# Nanobody variants against the chaperone TorD

The nanobody covers a mostly helical surface of the bacterial molecular chaperone TorD, where hydrophobic patches lie among charged side chains and neighbouring loops expose their backbone. All structures here are computed, and each change in binding is a prediction model's assessment of the interface, not a measurement.

Target sequence: MSAVRPDEFEALADAYAFLGNSLLRPMSQTASVGLDAGFWAAFPDFGSEAVAAAVRELALWAEAGSSAAEADRVRDVSVEYTQLFVGPPKPAAPPWETMNRAEGVTVGFGEPTFQMRQLLGAVGLELSNENRQYEDHMGIELLYLSELCRRAGARKGEAASSTASEPVNDAEAAETAGETAPEPTDFITKHPLAWIDFFSARVREAAPDGYFVRLLALTKALLQQQVACG

Starting binder sequence: EVQLLESGGGEVQPGGSLRLSCAASGFMFSIYDMSWYRQAPGKQREWVSHIDFRGKITYAESVKGRFTISRDNAKNTLYLQMSSLRAEDTAVYYCARIDDTELLKSIVWGQGTLVTVKP

Residues are numbered sequentially along each chain, not by an antibody scheme. The binder's CDR1 loop sits around target Asp14, CDR2 meets the target loop around Thr30, and CDR3 reaches the patch around target Leu143. Each step edits the baseline, meaning the best design so far.

## CDR1 around target Asp14

Step 1 makes Y32D in CDR1. With this edit, the binder is predicted to fall far short of the baseline. Tyr32 packs against target Asp14 and hydrogen-bonds to it, whereas the variant has no reliable pose. Aspartate removes the ring and puts a negative charge beside another, a likely source of repulsion. Tyr32 stays.

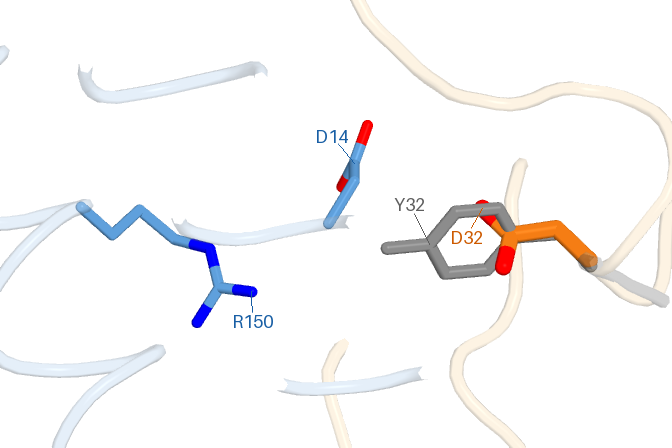
Y32D beside target Asp14 and Arg150, with the old side chain gray, the new one orange and target residues blue. Dashes in these pictures mark polar contacts in a single prediction; the discussion ignores those that don't recur across predictions.

Step 2 sets M28L, also in CDR1, against the baseline, and predicted binding favors the baseline by a wide margin. Met28 lies against target Asp14, Phe39 and Phe43, and its backbone hydrogen-bonds to Asp14. With leucine, the model cannot place the binder confidently. Both residues are hydrophobic, so methionine's flexible, unbranched shape may be what fits. The edit is dropped.

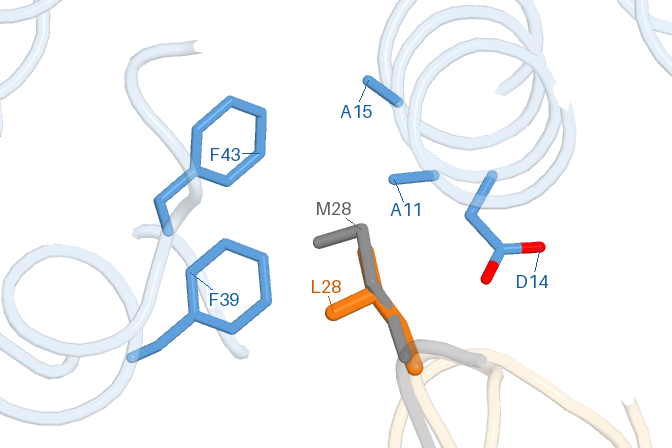
M28L with target Asp14, Phe39 and Phe43.

## CDR3 on the hydrophobic patch

Step 3, L103G: modelled binding deteriorates sharply. Binder Leu103 nestles among target Leu120, Leu127, Ile140, Leu143 and Tyr144. Glycine has no side chain to fill that space and makes the loop more flexible, which probably explains why no dependable pose remains. Leu103 stays.

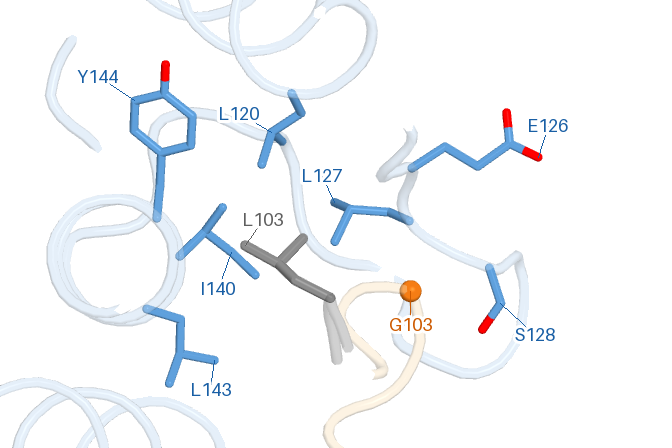
L103G with target Leu120, Leu127, Ile140, Leu143 and Tyr144.

Step 4 assesses T101Y with L104W, and computed binding is far weaker than the baseline's. In CDR3, Thr101 rests on target Leu143, while Leu104 only grazes target Glu147 and Arg150. The larger rings may crowd the interface, but the variant's pose is uncertain and this step cannot separate the edits. The pair is set aside.

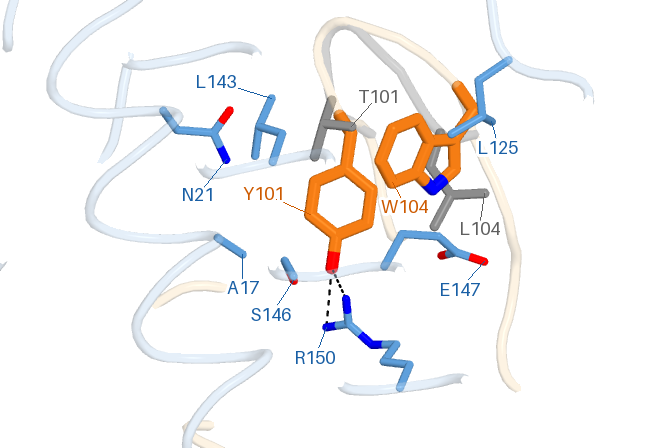
T101Y and L104W with target Leu125, Leu143, Glu147 and Arg150.

## CDR2 and the neighbouring binder loops

In step 5, the F53Y variant is expected to bind about as strongly as the baseline. Either ring at this CDR2 position lies against target Thr30 and Ala31, and tyrosine adds a hydrogen bond to the backbone of target Gln29. That bond may only repay the cost of taking the hydroxyl out of water. The baseline is unchanged.

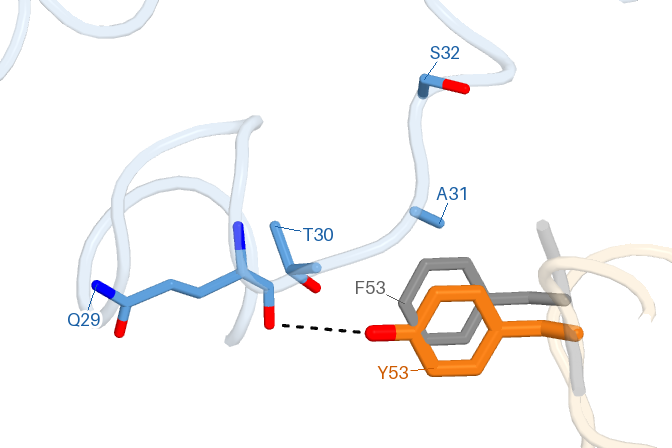
F53Y with target Gln29, Thr30 and Ala31.

Step 6 combines F27R in CDR1 with T101V in CDR3. By the model's reckoning, this is a far weaker binder. Binder Phe27 has only a glancing contact with target Asp14, and Thr101 meets target Leu143. Valine keeps threonine's shape but lacks its hydroxyl, while arginine adds a charge. No trustworthy pose shows which matters, and neither edit is kept.

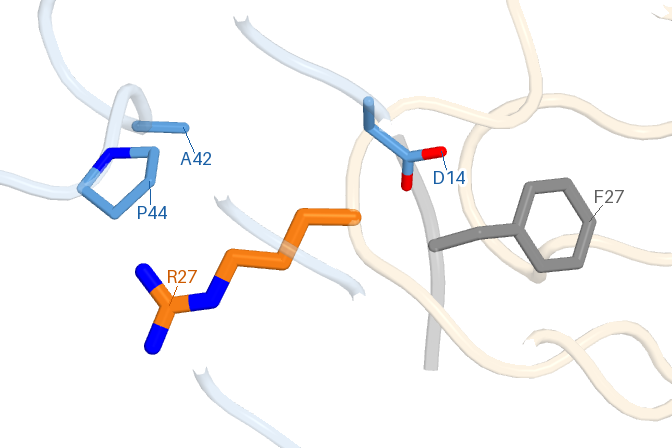
F27R with target Asp14, Ala42 and Pro44.

Step 7 pairs F27R with R54Q in CDR2. With both included, the binder is predicted to track the baseline closely. Arg27 reaches target Pro44, while binder Met28 gains contact with target Ala15 and loses its backbone bond to Asp14. Gln54 gives up arginine's hydrogen bonds to the backbone of target Met27 and Ser28 and merely brushes that loop. Gains and losses may cancel, and the baseline stands. Because F27R is tolerated here, T101V becomes the likelier cause of the loss in step 6.

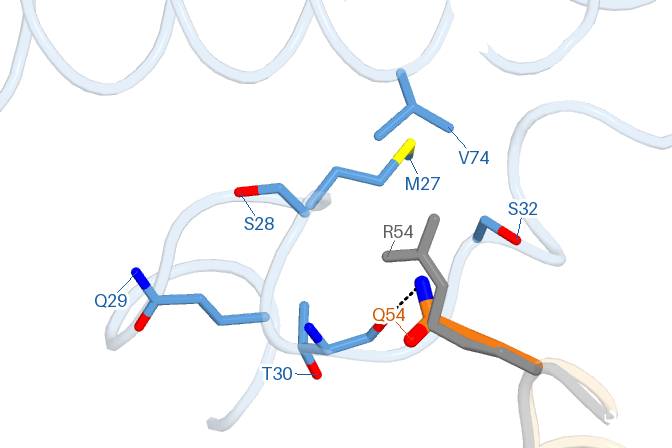
R54Q with target Met27, Ser28, Thr30 and Ser32.

Step 8 compares I31L plus R54L with the baseline, and the predicted advantage goes to the baseline. In CDR1, Ile31 fits against target Asp14, Phe18 and Phe39. Leucine branches differently there, and at binder position 54 its side chain cannot make arginine's hydrogen bonds. Either change could account for the unsettled pose, and both are dropped.

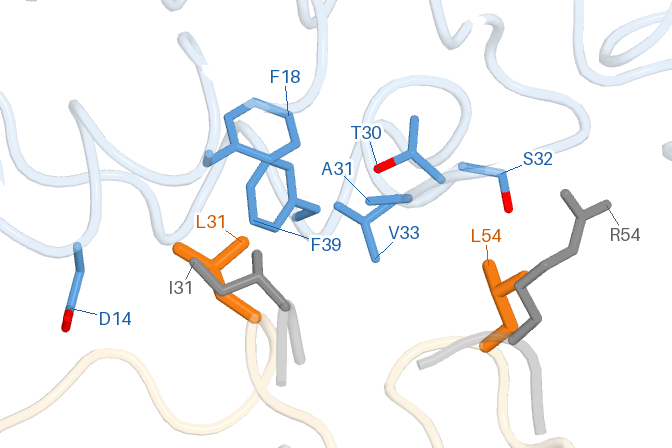
I31L and R54L with target Asp14, Phe18, Thr30, Ala31 and Phe39.

Step 9, F53V with R54Y: modelled binding improves. Val53 keeps the contact with target Ala31 but leaves Thr30. Tyr54 lies along target Gln29 and Thr30 and hydrogen-bonds to the backbone of Ser28, Gln29 and Thr30, where arginine bonds to Met27 and Ser28. In CDR3, Glu102 gains a backbone hydrogen bond to target Ser128 and is no longer close to the like-charged target Glu130. The smaller valine may make room for the neighbouring ring, though neither edit is tested alone. Both enter the baseline.

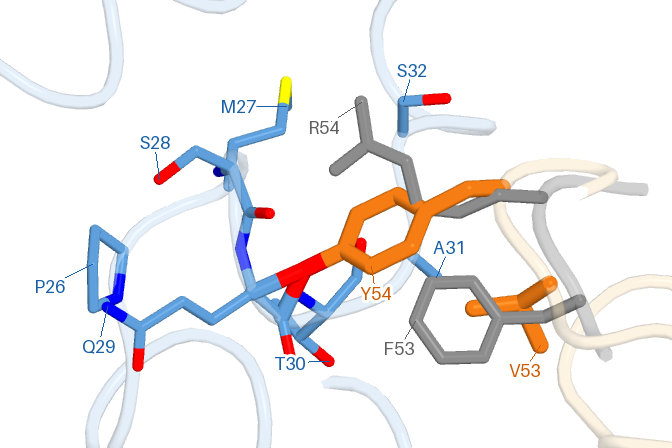
F53V and R54Y with target Ser28, Gln29, Thr30 and Ala31.

## Polar contacts across the CDRs

Step 10 assesses Y32N with Y54I, and computed binding is weaker than the new baseline's. There, binder Tyr32 hydrogen-bonds to target Asp14 and Arg150, but the shorter Asn32 hardly reaches Asp14. Ile54 loses tyrosine's bonds to the target loop, and binder Glu102 loses its added bond to target Ser128. Lost polar contacts plausibly explain the decline. Neither edit is kept.

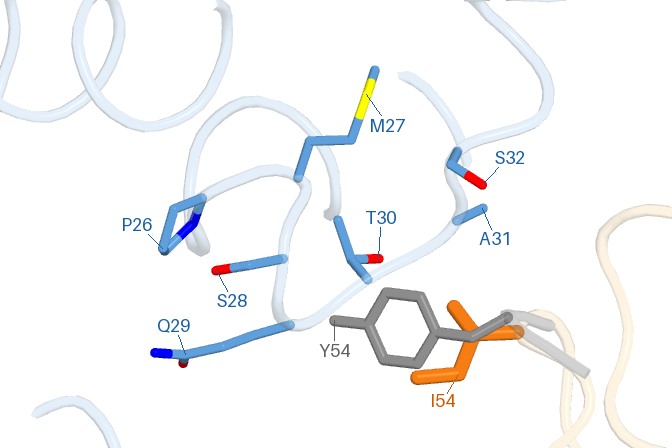
Y54I with the target stretch from Pro26 to Ser32.

In step 11, the E102M and L103M variant is expected to bind far less strongly. Binder Glu102 touches target Leu24, forms a salt bridge with Arg25 and pairs backbone to backbone with Ser128. Methionine cannot form that salt bridge, and at position 103 it may fill the hydrophobic patch less snugly than leucine. The model finds no convincing pose, leaving each edit's share unknown. Both are dropped.

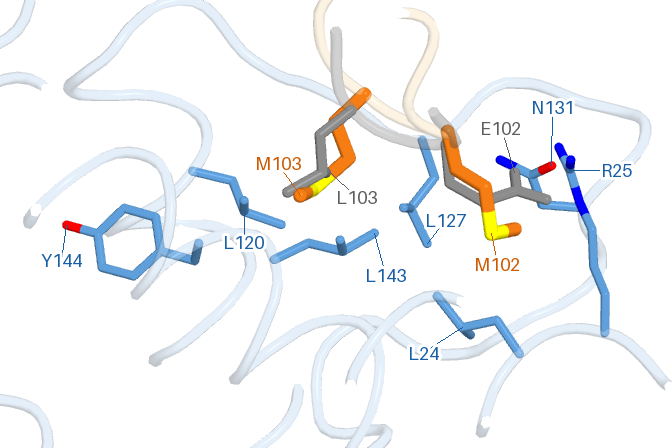
E102M and L103M with target Leu24, Arg25, Leu127 and Tyr144.

Step 12 repeats Y32D on the current baseline. The model reckons it a far weaker binder, again without a reliable pose. Aspartate could in principle pair with target Arg150, but that apparently does not offset losing the ring and approaching target Asp14. Tyr32 stays.

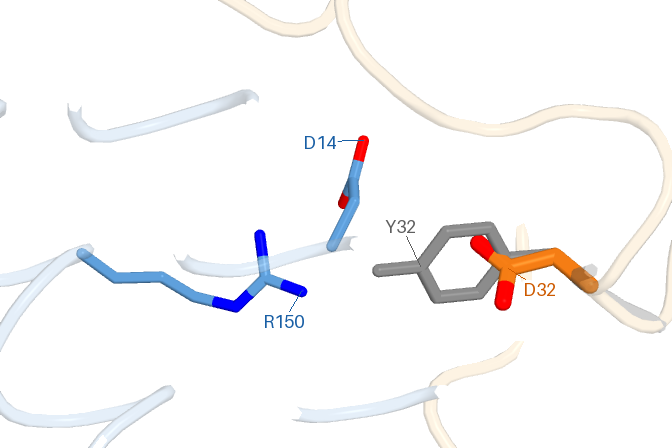
Y32D laid onto the earlier design's pose, with target Asp14 and Arg150.

## The rim of the CDR3 patch

Step 13 makes D99Q and L104W in CDR3. With these included, the binder is predicted to outbind the baseline. Leu104 only skims target Leu125 and Glu147, whereas Trp104 packs against both and against Leu143. Asp99 has no consistent partner, and Gln99 lightly touches target Ala17 and Arg150. Binder Glu102 loses a backbone bond to target Ser128.

The broad indole ring is a plausible source of the gain, but it is not isolated from D99Q. Its acceptance here also casts suspicion on T101Y in step 4, although the background differs. Both D99Q and L104W are carried forward.

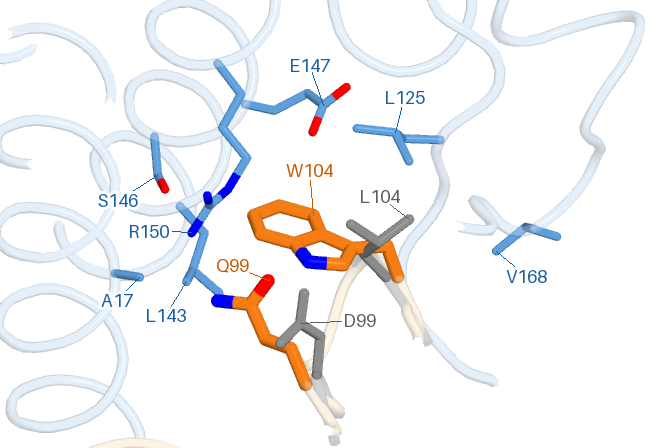
D99Q and L104W with target Ala17, Leu125, Leu143, Glu147 and Arg150.

## The target's Thr30 loop and nearby helices

Step 14 sets Y54W plus R97Y against the baseline, and the baseline has the predicted advantage. Trp54 keeps the hydrogen bond to the backbone of target Thr30 but trades contacts with Gln29 for Ser32. In CDR3, Tyr97 removes a positive charge near target Arg150 yet finds no steady partner. Relieving that repulsion ought to help, so the contacts do not clearly explain the loss. The pair is dropped.

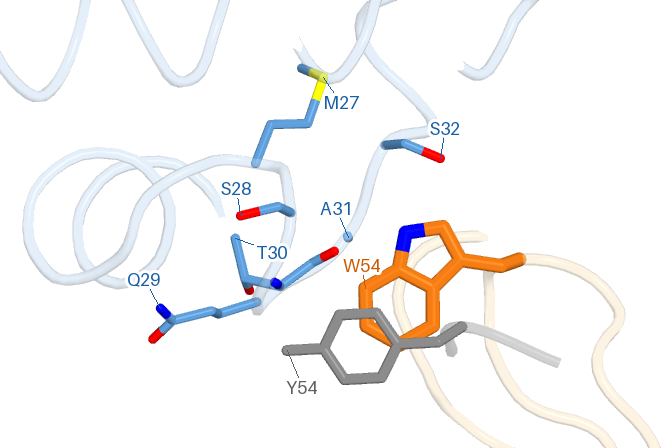
Y54W with target Gln29, Thr30 and Ser32.

Step 15, M28I with V53M: modelled binding deteriorates. Ile28 retains the contacts with target Asp14 but leaves Phe39 and Phe43 for Pro44. Met53 touches target Ala31 as valine does, and binder Tyr54 now touches it too. Lost packing against the phenylalanines is the likelier cause, in keeping with step 2. Neither edit is kept.

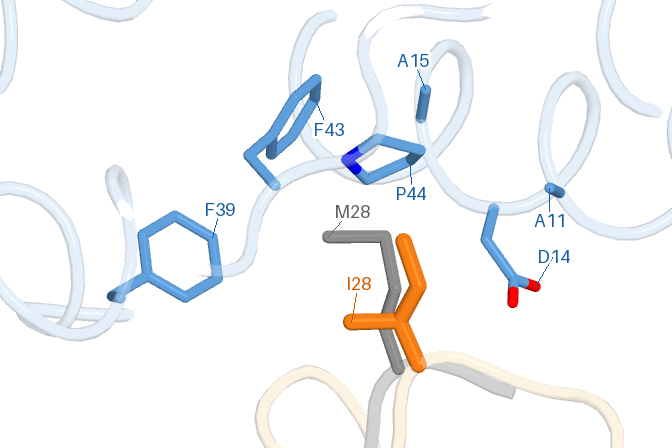
M28I with target Asp14, Phe39, Phe43 and Pro44.

Step 16 assesses Y54R alone, and computed binding is stronger than the baseline's. Like tyrosine, Arg54 lies along target Gln29 and Thr30, but it hydrogen-bonds to the backbone of Ser28 instead of theirs. Binder framework residue Val2 loses contact with target Glu10. Arginine's long, charged side chain may suit the loop's backbone carbonyls, though the contacts do not settle this. The edit is carried forward, restoring the starting residue and cautioning against crediting step 9 to tyrosine alone.

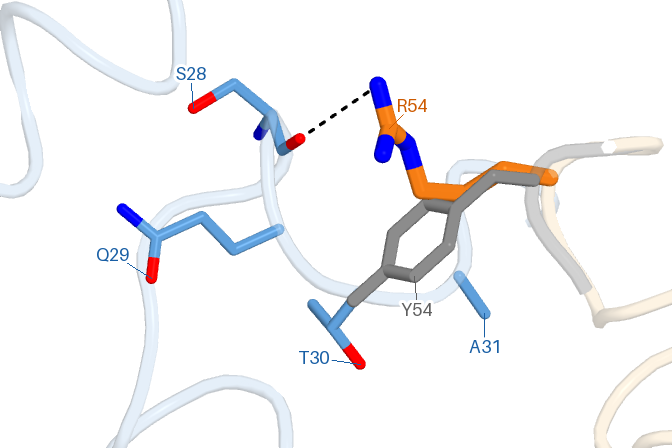
Y54R with target Ser28, Gln29, Thr30 and Ala31.

In step 17, the I31K and R54V variant is expected to bind far less strongly. Lysine brings a charge to where binder Ile31 meets target Phe18 and Phe39, a cost that nearby Asp14 may not repay. Valine's side chain cannot replace arginine's bond to target Ser28. No credible pose emerges to separate these effects, and both edits are dropped.

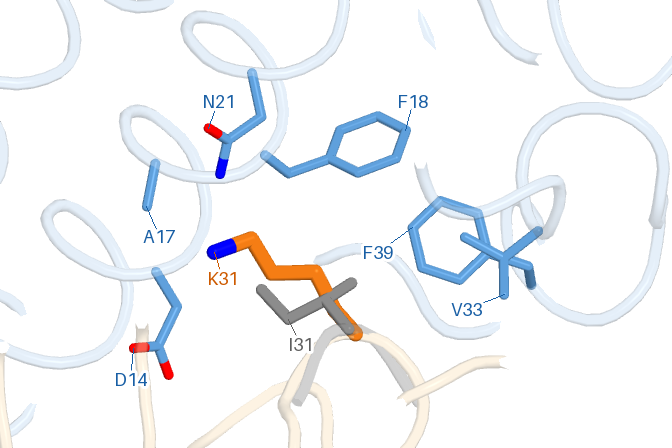
I31K with target Asp14, Phe18, Val33 and Phe39.

## The whole interface

The best design is the step 16 variant, which differs from the start by F53V, D99Q and L104W. Its predicted binding is far better than the start's, and its interface is modelled with confidence.

Final binder sequence: EVQLLESGGGEVQPGGSLRLSCAASGFMFSIYDMSWYRQAPGKQREWVSHIDVRGKITYAESVKGRFTISRDNAKNTLYLQMSSLRAEDTAVYYCARIQDTELWKSIVWGQGTLVTVKP

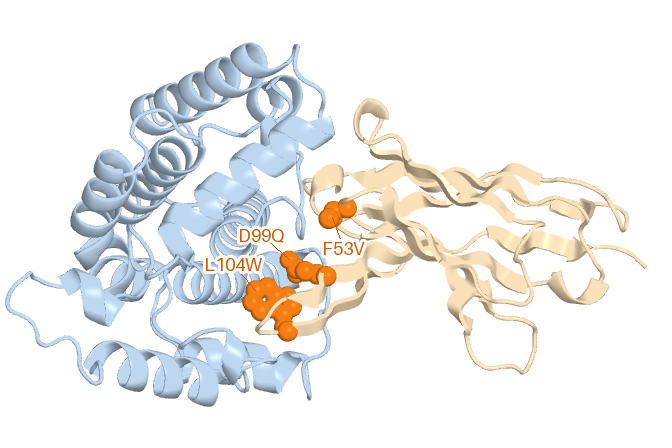
The final complex, with the target pale blue, the binder pale orange and side chains that differ from the start as orange spheres.

In CDR1, the predictions favor a flexible Met28 and a hydrophobic Ile31 against the target's phenylalanines, with Tyr32 hydrogen-bonding to target Asp14 and Arg150. In CDR3, they favor Thr101 on target Leu143, an acidic Glu102 pairing with target Arg25 and Arg132, and Leu103 in the hydrophobic patch. A broad Trp104 at the rim is favored in the company of Gln99. CDR2 accepts more variety, and does best with a small Val53 beside an Arg54 that bonds to the target's backbone.

The predictions argue most directly against aspartate at binder position 32, leucine at 28 and glycine at 103. Paired edits also suggest avoiding isoleucine at 28, replacements for Ile31, Thr101 or Glu102, and purely aliphatic side chains at 54.